User: The target is leucine-responsive regulatory protein from Actinomycetes.

Target sequence: MTDLPKDVRGLDHIDLELLSLLRADGRMPNNALAERVGIAPSTCLTRIRRLREIGAIRGFHADVDPSWIGRPIQAMIAVRIRSDARDGIGKFAESLAGIPAVRDVYFISGNYDFLLHVAAADVDDLRSVITERLSGTRLIAGTETYLIFEHRRGG

Starting nanobody, numbered sequentially along the chain: QVQLVESGGGLVQAGGSLRLSCAASGFTSSNYFMWWYRQAPGKEREWVAAIEVETGATWYADSVKGRFTISRDNAKNTVYLQMNSLKPEDTAVYYCNVLILGFGRPPESYWGQGTQVTVSA

Predicted structure:
């Protein structure tokens, strides 16, 4: 059988297996990937390039423990935007992602508009991110802070 | 006015024990964290232990797990750090911190003046 079943987005079984292998080990050598999925190395390279081009693979990044780069205090910050400021919410989200302490920005439903995953040097740095970078704008109606003492990456 | 007063520091030989105290006053929130931080010469200040006062839940930095214990005496509004199996690398000024979390408002953070702990080889 030369054709493999595809999901709704045009990915076949080989593509899905490559994504699974790379998600577990982003540094797996191309020859090892090709062998594991049963294709030629040149075909494996072409598939991975396409997976990046279409956005199925968003990138390759180290999973760095922030305590090793001087930011051991982690928190999730819920942010509510003023109702009269919602026209600029997209630009605001981009500015949040540019803050050095901010690791991830999630646009969410409910009583808050964003969740920010932040890593800070200490509790004062965390407070400074909130008071200087967030509450210092007139776009924010309020914040709520949840300390993170342990973060485990799911599988 | 929030005040934090640390005590119990001193000089101790490696393998020994010390108990630090932090007496807290001047605030009425029930939803806050008490922290121990330390700063060694030439290094940045680092957290060591935390306790969530309302629940009693505790957390520790990896470097001190199994050796240090944070605890609280609610009647005295005092937090303790029991430090066992001390090592020279534990030498630092130890600071108490209160982090007050409020609904819909930014965190408040207050520091004590610190107490010196010196662990000799």

All structures and outcomes here are computed predictions, not measurements.

What do the nanobody edits W35->I, G104->H, P107->L and S109->W do?

Expert: This variant scores far below the start, which remains the running best. The binder's W35 originally rests against target I73, V123, L147 and F149, P107 meets target I130 and T145, and S109 hydrogen-bonds to target D124. The variant cannot be placed reliably, possibly because several of these contacts are disturbed together.

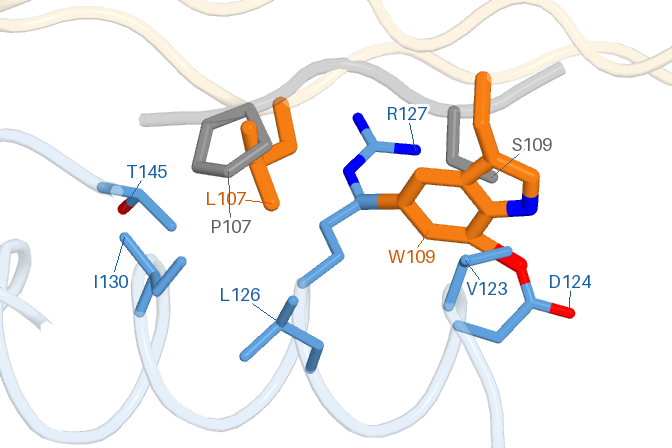
P107->L and S109->W near target D124 and I130, with old side chains gray, new ones orange and target residues blue. Throughout, dashed lines are the polar contacts of just the one model drawn; the discussion ignores those that don't recur across predictions.

User: What about W35->V with P106->Y?

Expert: The predicted effect is strongly negative, so the start is kept. No dependable pose emerges. Valine probably cannot cover tryptophan's hydrophobic patch, and tyrosine may fit poorly where proline lies against target I130 and T131.

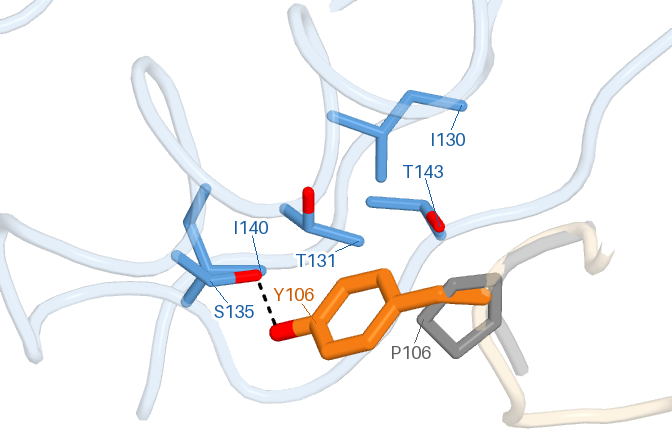
P106->Y beside target I130 and T131.

User: And F33->I with F103->K?

Expert: This pair is superior by the score and becomes the running best. Isoleucine keeps phenylalanine's contacts with target L147 and F149. The binder's F103 only grazes target E144, and K103 has no steady partner, so the contacts do not explain the gain.

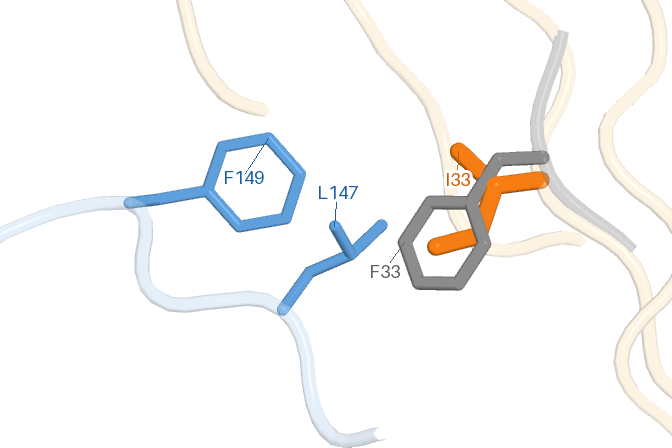
F33->I beside target L147 and F149.

User: How do L99->F, P107->A, E108->Q and S109->D fare?

Expert: They score far below the running best and are dropped. The variant has no reliable placement. Phenylalanine may crowd leucine's site against target V123 and L147, while aspartate replaces a hydrogen-bond partner of target D124 with a charge that could repel it.

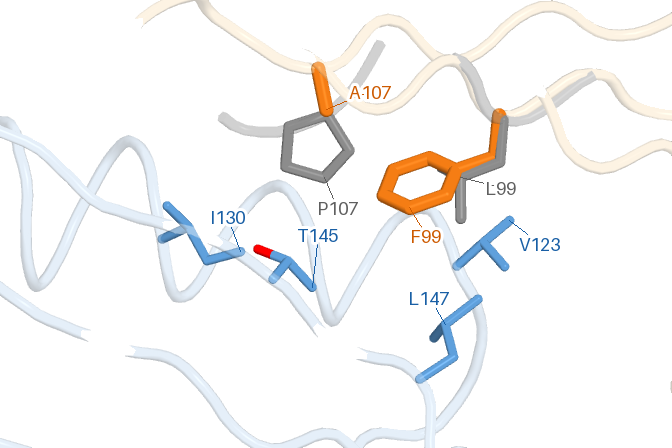
L99->F and P107->A, overlaid on the earlier pose, near target V123, I130 and L147.

User: What happens with I33->Y and R105->I?

Expert: The predicted effect is neutral, and the running best stands. Tyrosine keeps the packing on target L147 and F149. Binder position 105 loses its backbone hydrogen bond with target T143, and P106 leaves target I130 and T131. New packing by the binder's L101, K103 and P107 on target T145, E144 and R127, respectively, may compensate.

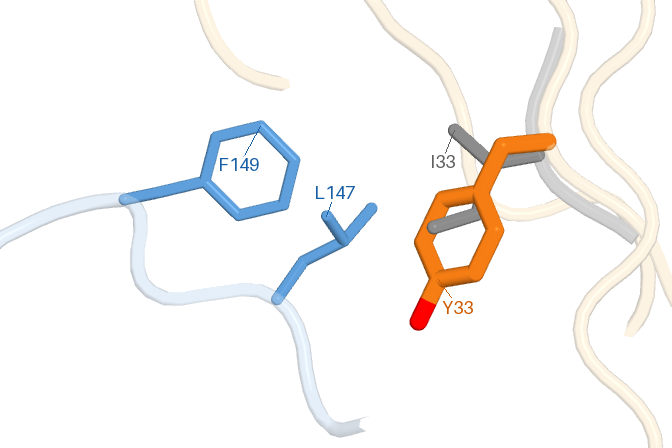
I33->Y beside target L147 and F149.

User: What about G104->N and R105->G?

Expert: Together they are predicted to boost binding, and both carry forward. In the binder's CDR3 loop, position 104 trades a backbone hydrogen bond with target T143 for a hydrogen bond to target R80. G105 retains and adds to the backbone bonding with target T143, which needs no side chain. The binder's framework R45 also gains salt bridges to target D122 and D124.

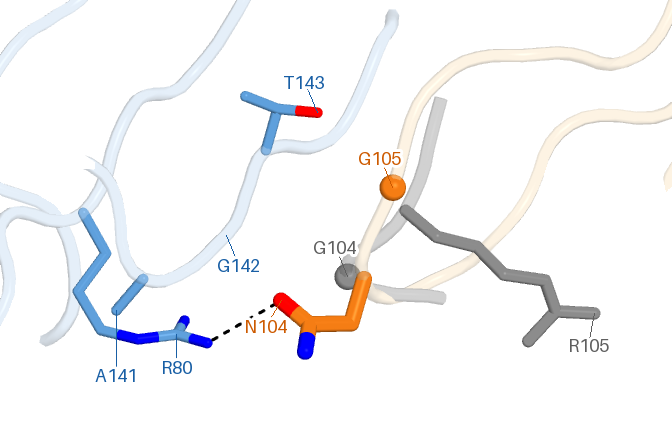
G104->N and R105->G near target R80 and T143.

User: And N104->V with P107->S?

Expert: This variant is inferior by the score and is set aside. Valine cannot make asparagine's hydrogen bond to target R80. Serine loses proline's packing on target I130 and backbone bond to R127, merely brushing target S135. The nanobody also sits differently, so the cause may not be local.

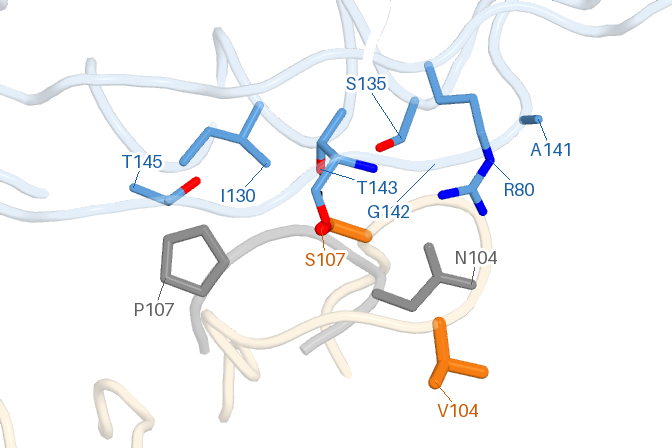
N104->V and P107->S near target R80, I130 and S135.

User: What do W35->M, W59->F, G102->W and S109->R do?

Expert: They are predicted to diminish binding sharply, and none is kept. The variant finds no trustworthy pose. Both replaced tryptophans contact target F149, so smaller side chains may leave that region poorly covered. Serine's hydrogen bond to target D124 is also at risk.

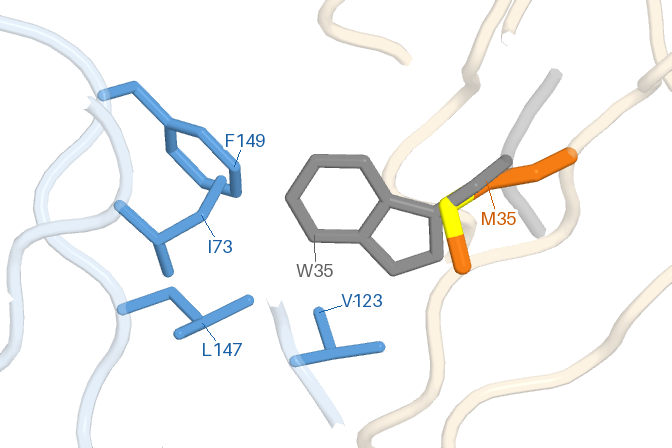
W35->M among target I73, V123, L147 and F149.

User: How about L101->M and E108->D?

Expert: The variant scores about level with the running best, which stays. Methionine keeps leucine's contact with target L147 and also reaches T145. Aspartate turns a glancing contact with target R127 into a salt bridge. However, the binder's P107 loses its packing on target I130, perhaps offsetting these gains.

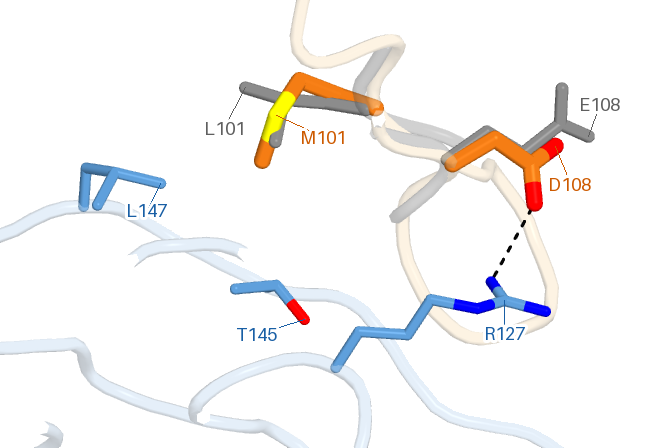
L101->M and E108->D near target R127, T145 and L147.

User: And I33->N with L99->S?

Expert: This pair is far inferior by the score and is discarded. Asparagine only skims target L147 and F149, where isoleucine packs, and serine keeps target V123 but loses L147. Small polar groups probably suit this hydrophobic surface poorly. The binder's W35 also loses target V123, and R45 loses its salt bridge to target D124.

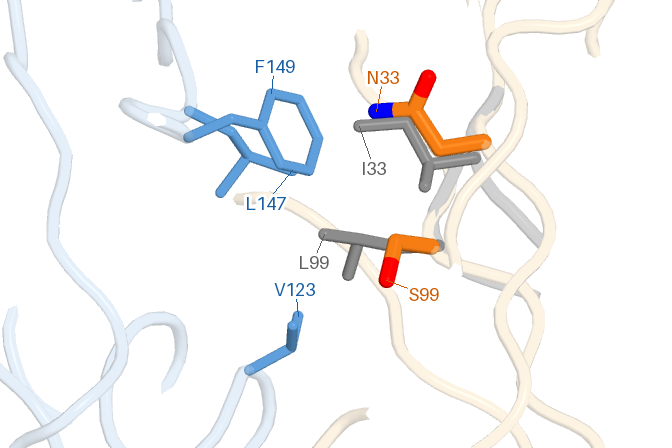
L99->S and I33->N near target V123, L147 and F149.

User: What comes of N97->V, L99->T, E108->D and S109->N?

Expert: The predicted effect is positive, making this the running best. Asparagine at 109 keeps serine's hydrogen bond to target D124, and adds both packing on target V123 and a hydrogen bond to its backbone. The binder's D108 forms a salt bridge with target R127. Threonine gives up leucine's packing, and position 97 remains marginal. The new polar contacts may outweigh that loss, though no edit is isolated.

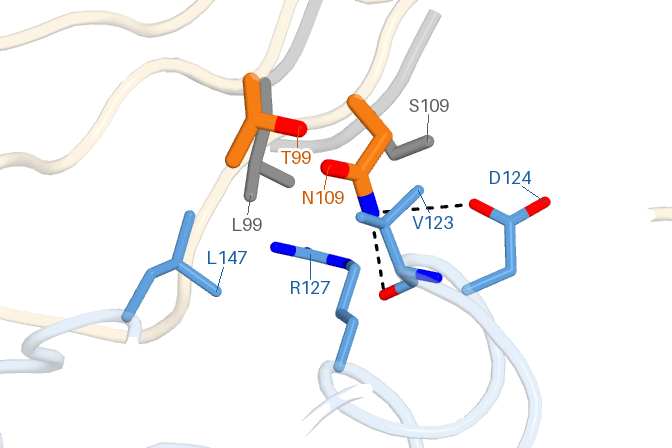
S109->N and L99->T near target V123, D124 and L147.

User: What about the reversions T99->L and N109->S?

Expert: They score below the running best, so T99 and N109 stay. Leucine regains target V123 and L147, while serine holds target V123 and D124 but lacks the bond to the V123 backbone. This suggests that asparagine's extra reach matters more here than leucine's packing, although the edits come together.

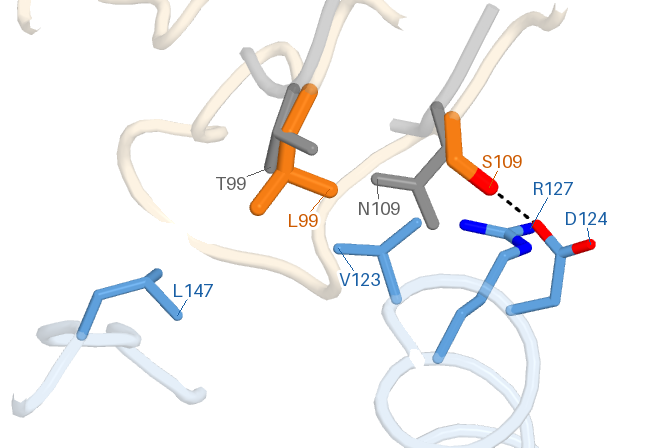
N109->S and T99->L near target V123, D124 and L147.

User: How do W35->Q, L101->F, P106->M and P107->M fare?

Expert: Their predicted effect is strongly negative, and the running best holds. No credible pose remains to inspect. Glutamine puts a polar group at tryptophan's hydrophobic site, and removing both prolines may loosen the loop lying along target R127, I130 and T131.

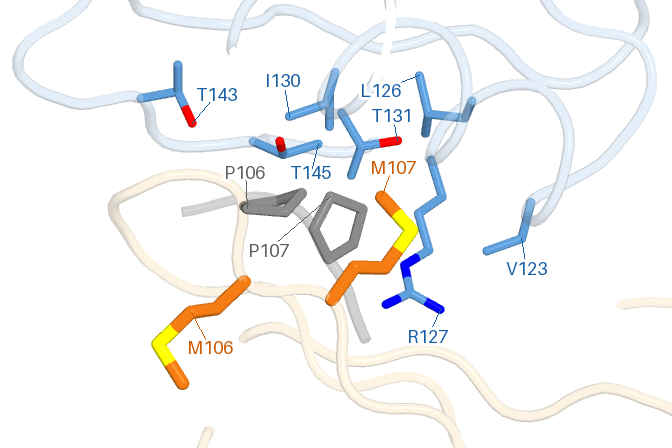
P107->M and P106->M near target R127, I130 and T131.

User: And V97->S, L101->M, G105->Q and P106->T?

Expert: This variant scores far below the running best and is dropped. The backbone bond from binder position 105 moves from target T143 to T145, suggesting that the loop slips along the strand. Threonine loses proline's packing on the target helix at R127, I130 and T131. Elsewhere, the binder's W35 loses target L147, and Y37 loses target V123.

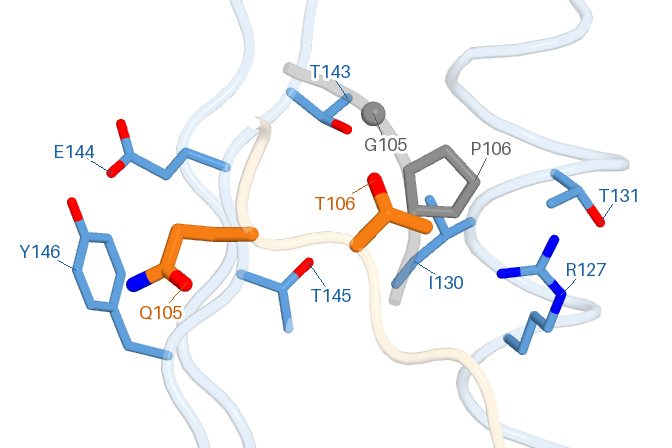
P106->T and G105->Q near target I130, T143 and T145.

User: What do L101->K, G105->R, P107->N and N109->F do?

Expert: They are predicted to diminish binding greatly and are not kept. The pose is too uncertain to read. Phenylalanine cannot supply asparagine's side-chain hydrogen bonds at target V123 and D124, and proline's packing on target I130 and T145 may be lost. Arginine at 105 is compatible with the starting pose, making it a less obvious cause.

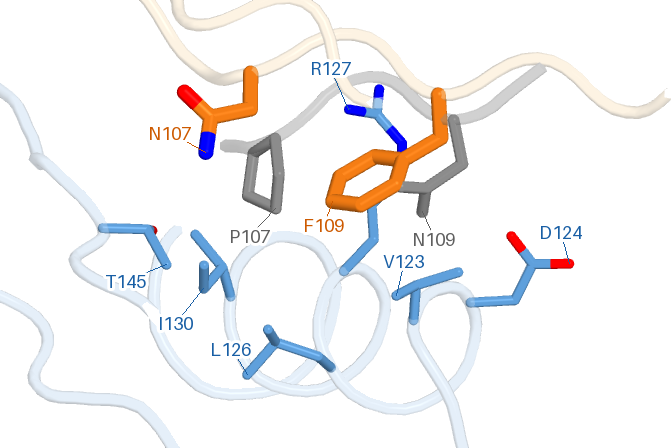
N109->F and P107->N, overlaid on the earlier pose, near target V123, D124 and I130.

User: What about T99->R with G105->M?

Expert: The pair is far inferior by the score, leaving the running best in place. No reliable complex is modelled. Threonine sits lightly against target V123, where a long, charged arginine may not fit. Methionine could disturb glycine's backbone pairing with target T143, though that position accepts large side chains in earlier designs.

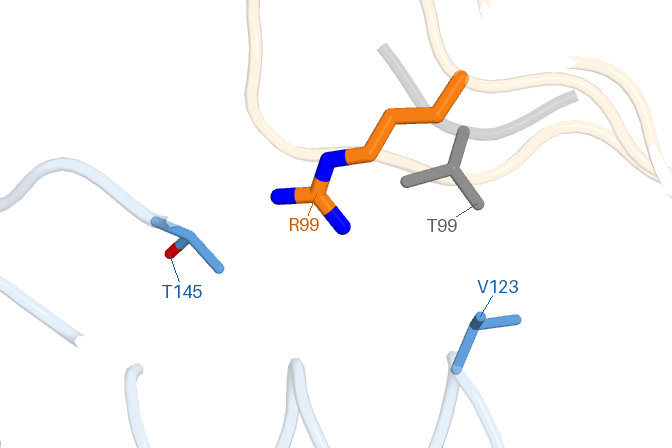
T99->R, overlaid on the earlier pose, near target V123 and T145.

User: And W59->Y with N104->Y?

Expert: Predicted binding is essentially unchanged, so neither carries forward. Tyrosine at 59 meets target F149 as tryptophan does, suggesting that either aromatic ring serves. In the running best, N104 only brushes target R80 and A141 to T143, and Y104 is similarly peripheral near target Y112, G142 and T143.

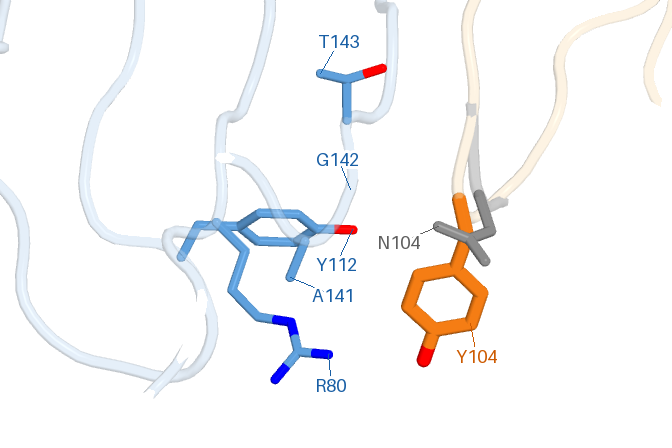
N104->Y near target R80, Y112 and T143.

User: What happens with P107->A and N109->S?

Expert: The predicted effect is negative, and both are dropped. Alanine keeps target T145 but loses I130 and the backbone hydrogen bond to R127. Serine still touches target V123 but makes neither of asparagine's hydrogen bonds. Either loss could account for the decline.

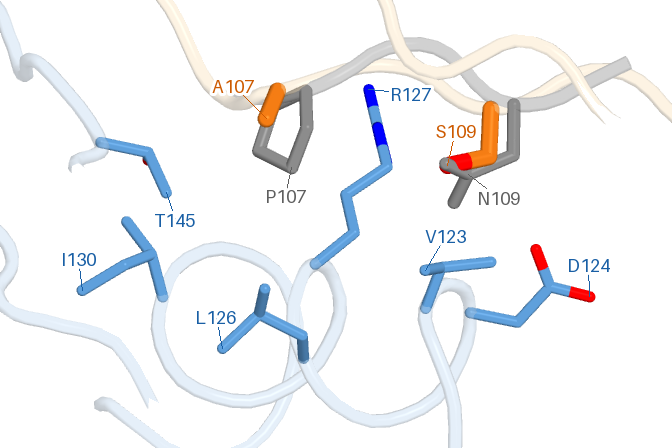
P107->A and N109->S near target V123, D124, R127 and I130.

User: Which design is best overall, and what does this target want from a binder?

Expert: The best design carries F33->I, N97->V, L99->T, F103->K, G104->N, R105->G, E108->D and S109->N. It scores far above the start, and its interface is predicted with moderate confidence.

Final sequence: QVQLVESGGGLVQAGGSLRLSCAASGFTSSNYIMWWYRQAPGKEREWVAAIEVETGATWYADSVKGRFTISRDNAKNTVYLQMNSLKPEDTAVYYCVVTILGKNGPPDNYWGQGTQVTVSA

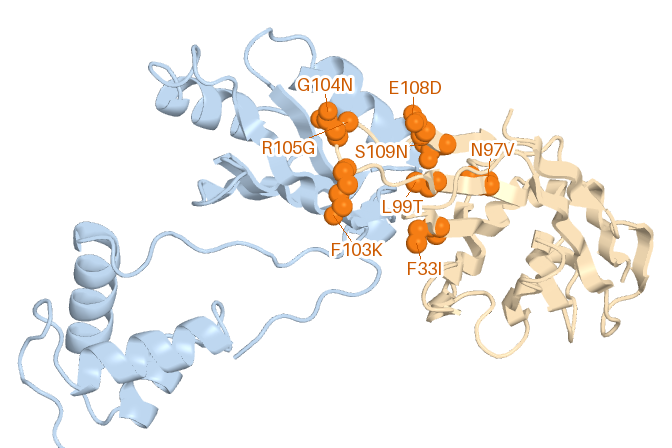
The final complex, with the target pale blue, the binder pale orange and side chains that differ from the start as orange spheres.

The predictions favor hydrophobic cover for target I73, V123, L147 and F149. The binder's W35 spans this patch, helped by W47, A50, isoleucine or an aromatic at 33, and an aromatic at 59. Every variant replacing W35 scores far lower, though always alongside other edits.

Around target D122, V123 and D124, they favor polar partners: the binder's positive R45 for salt bridges, and Y37, W111 and N109 for hydrogen bonds combined with packing. Nearby, an acidic D108 on the binder complements target R127. The binder's prolines at 106 and 107 suit the target helix around I130, while position 105 pairs its backbone with target T143, for which glycine suffices.

Since the edits come in groups, what to avoid is an inference. The predictions disfavor shrinking the binder's W35, placing a small polar residue at 33, replacing either proline, introducing phenylalanine or arginine at 99, and putting bulky or charged side chains at 109.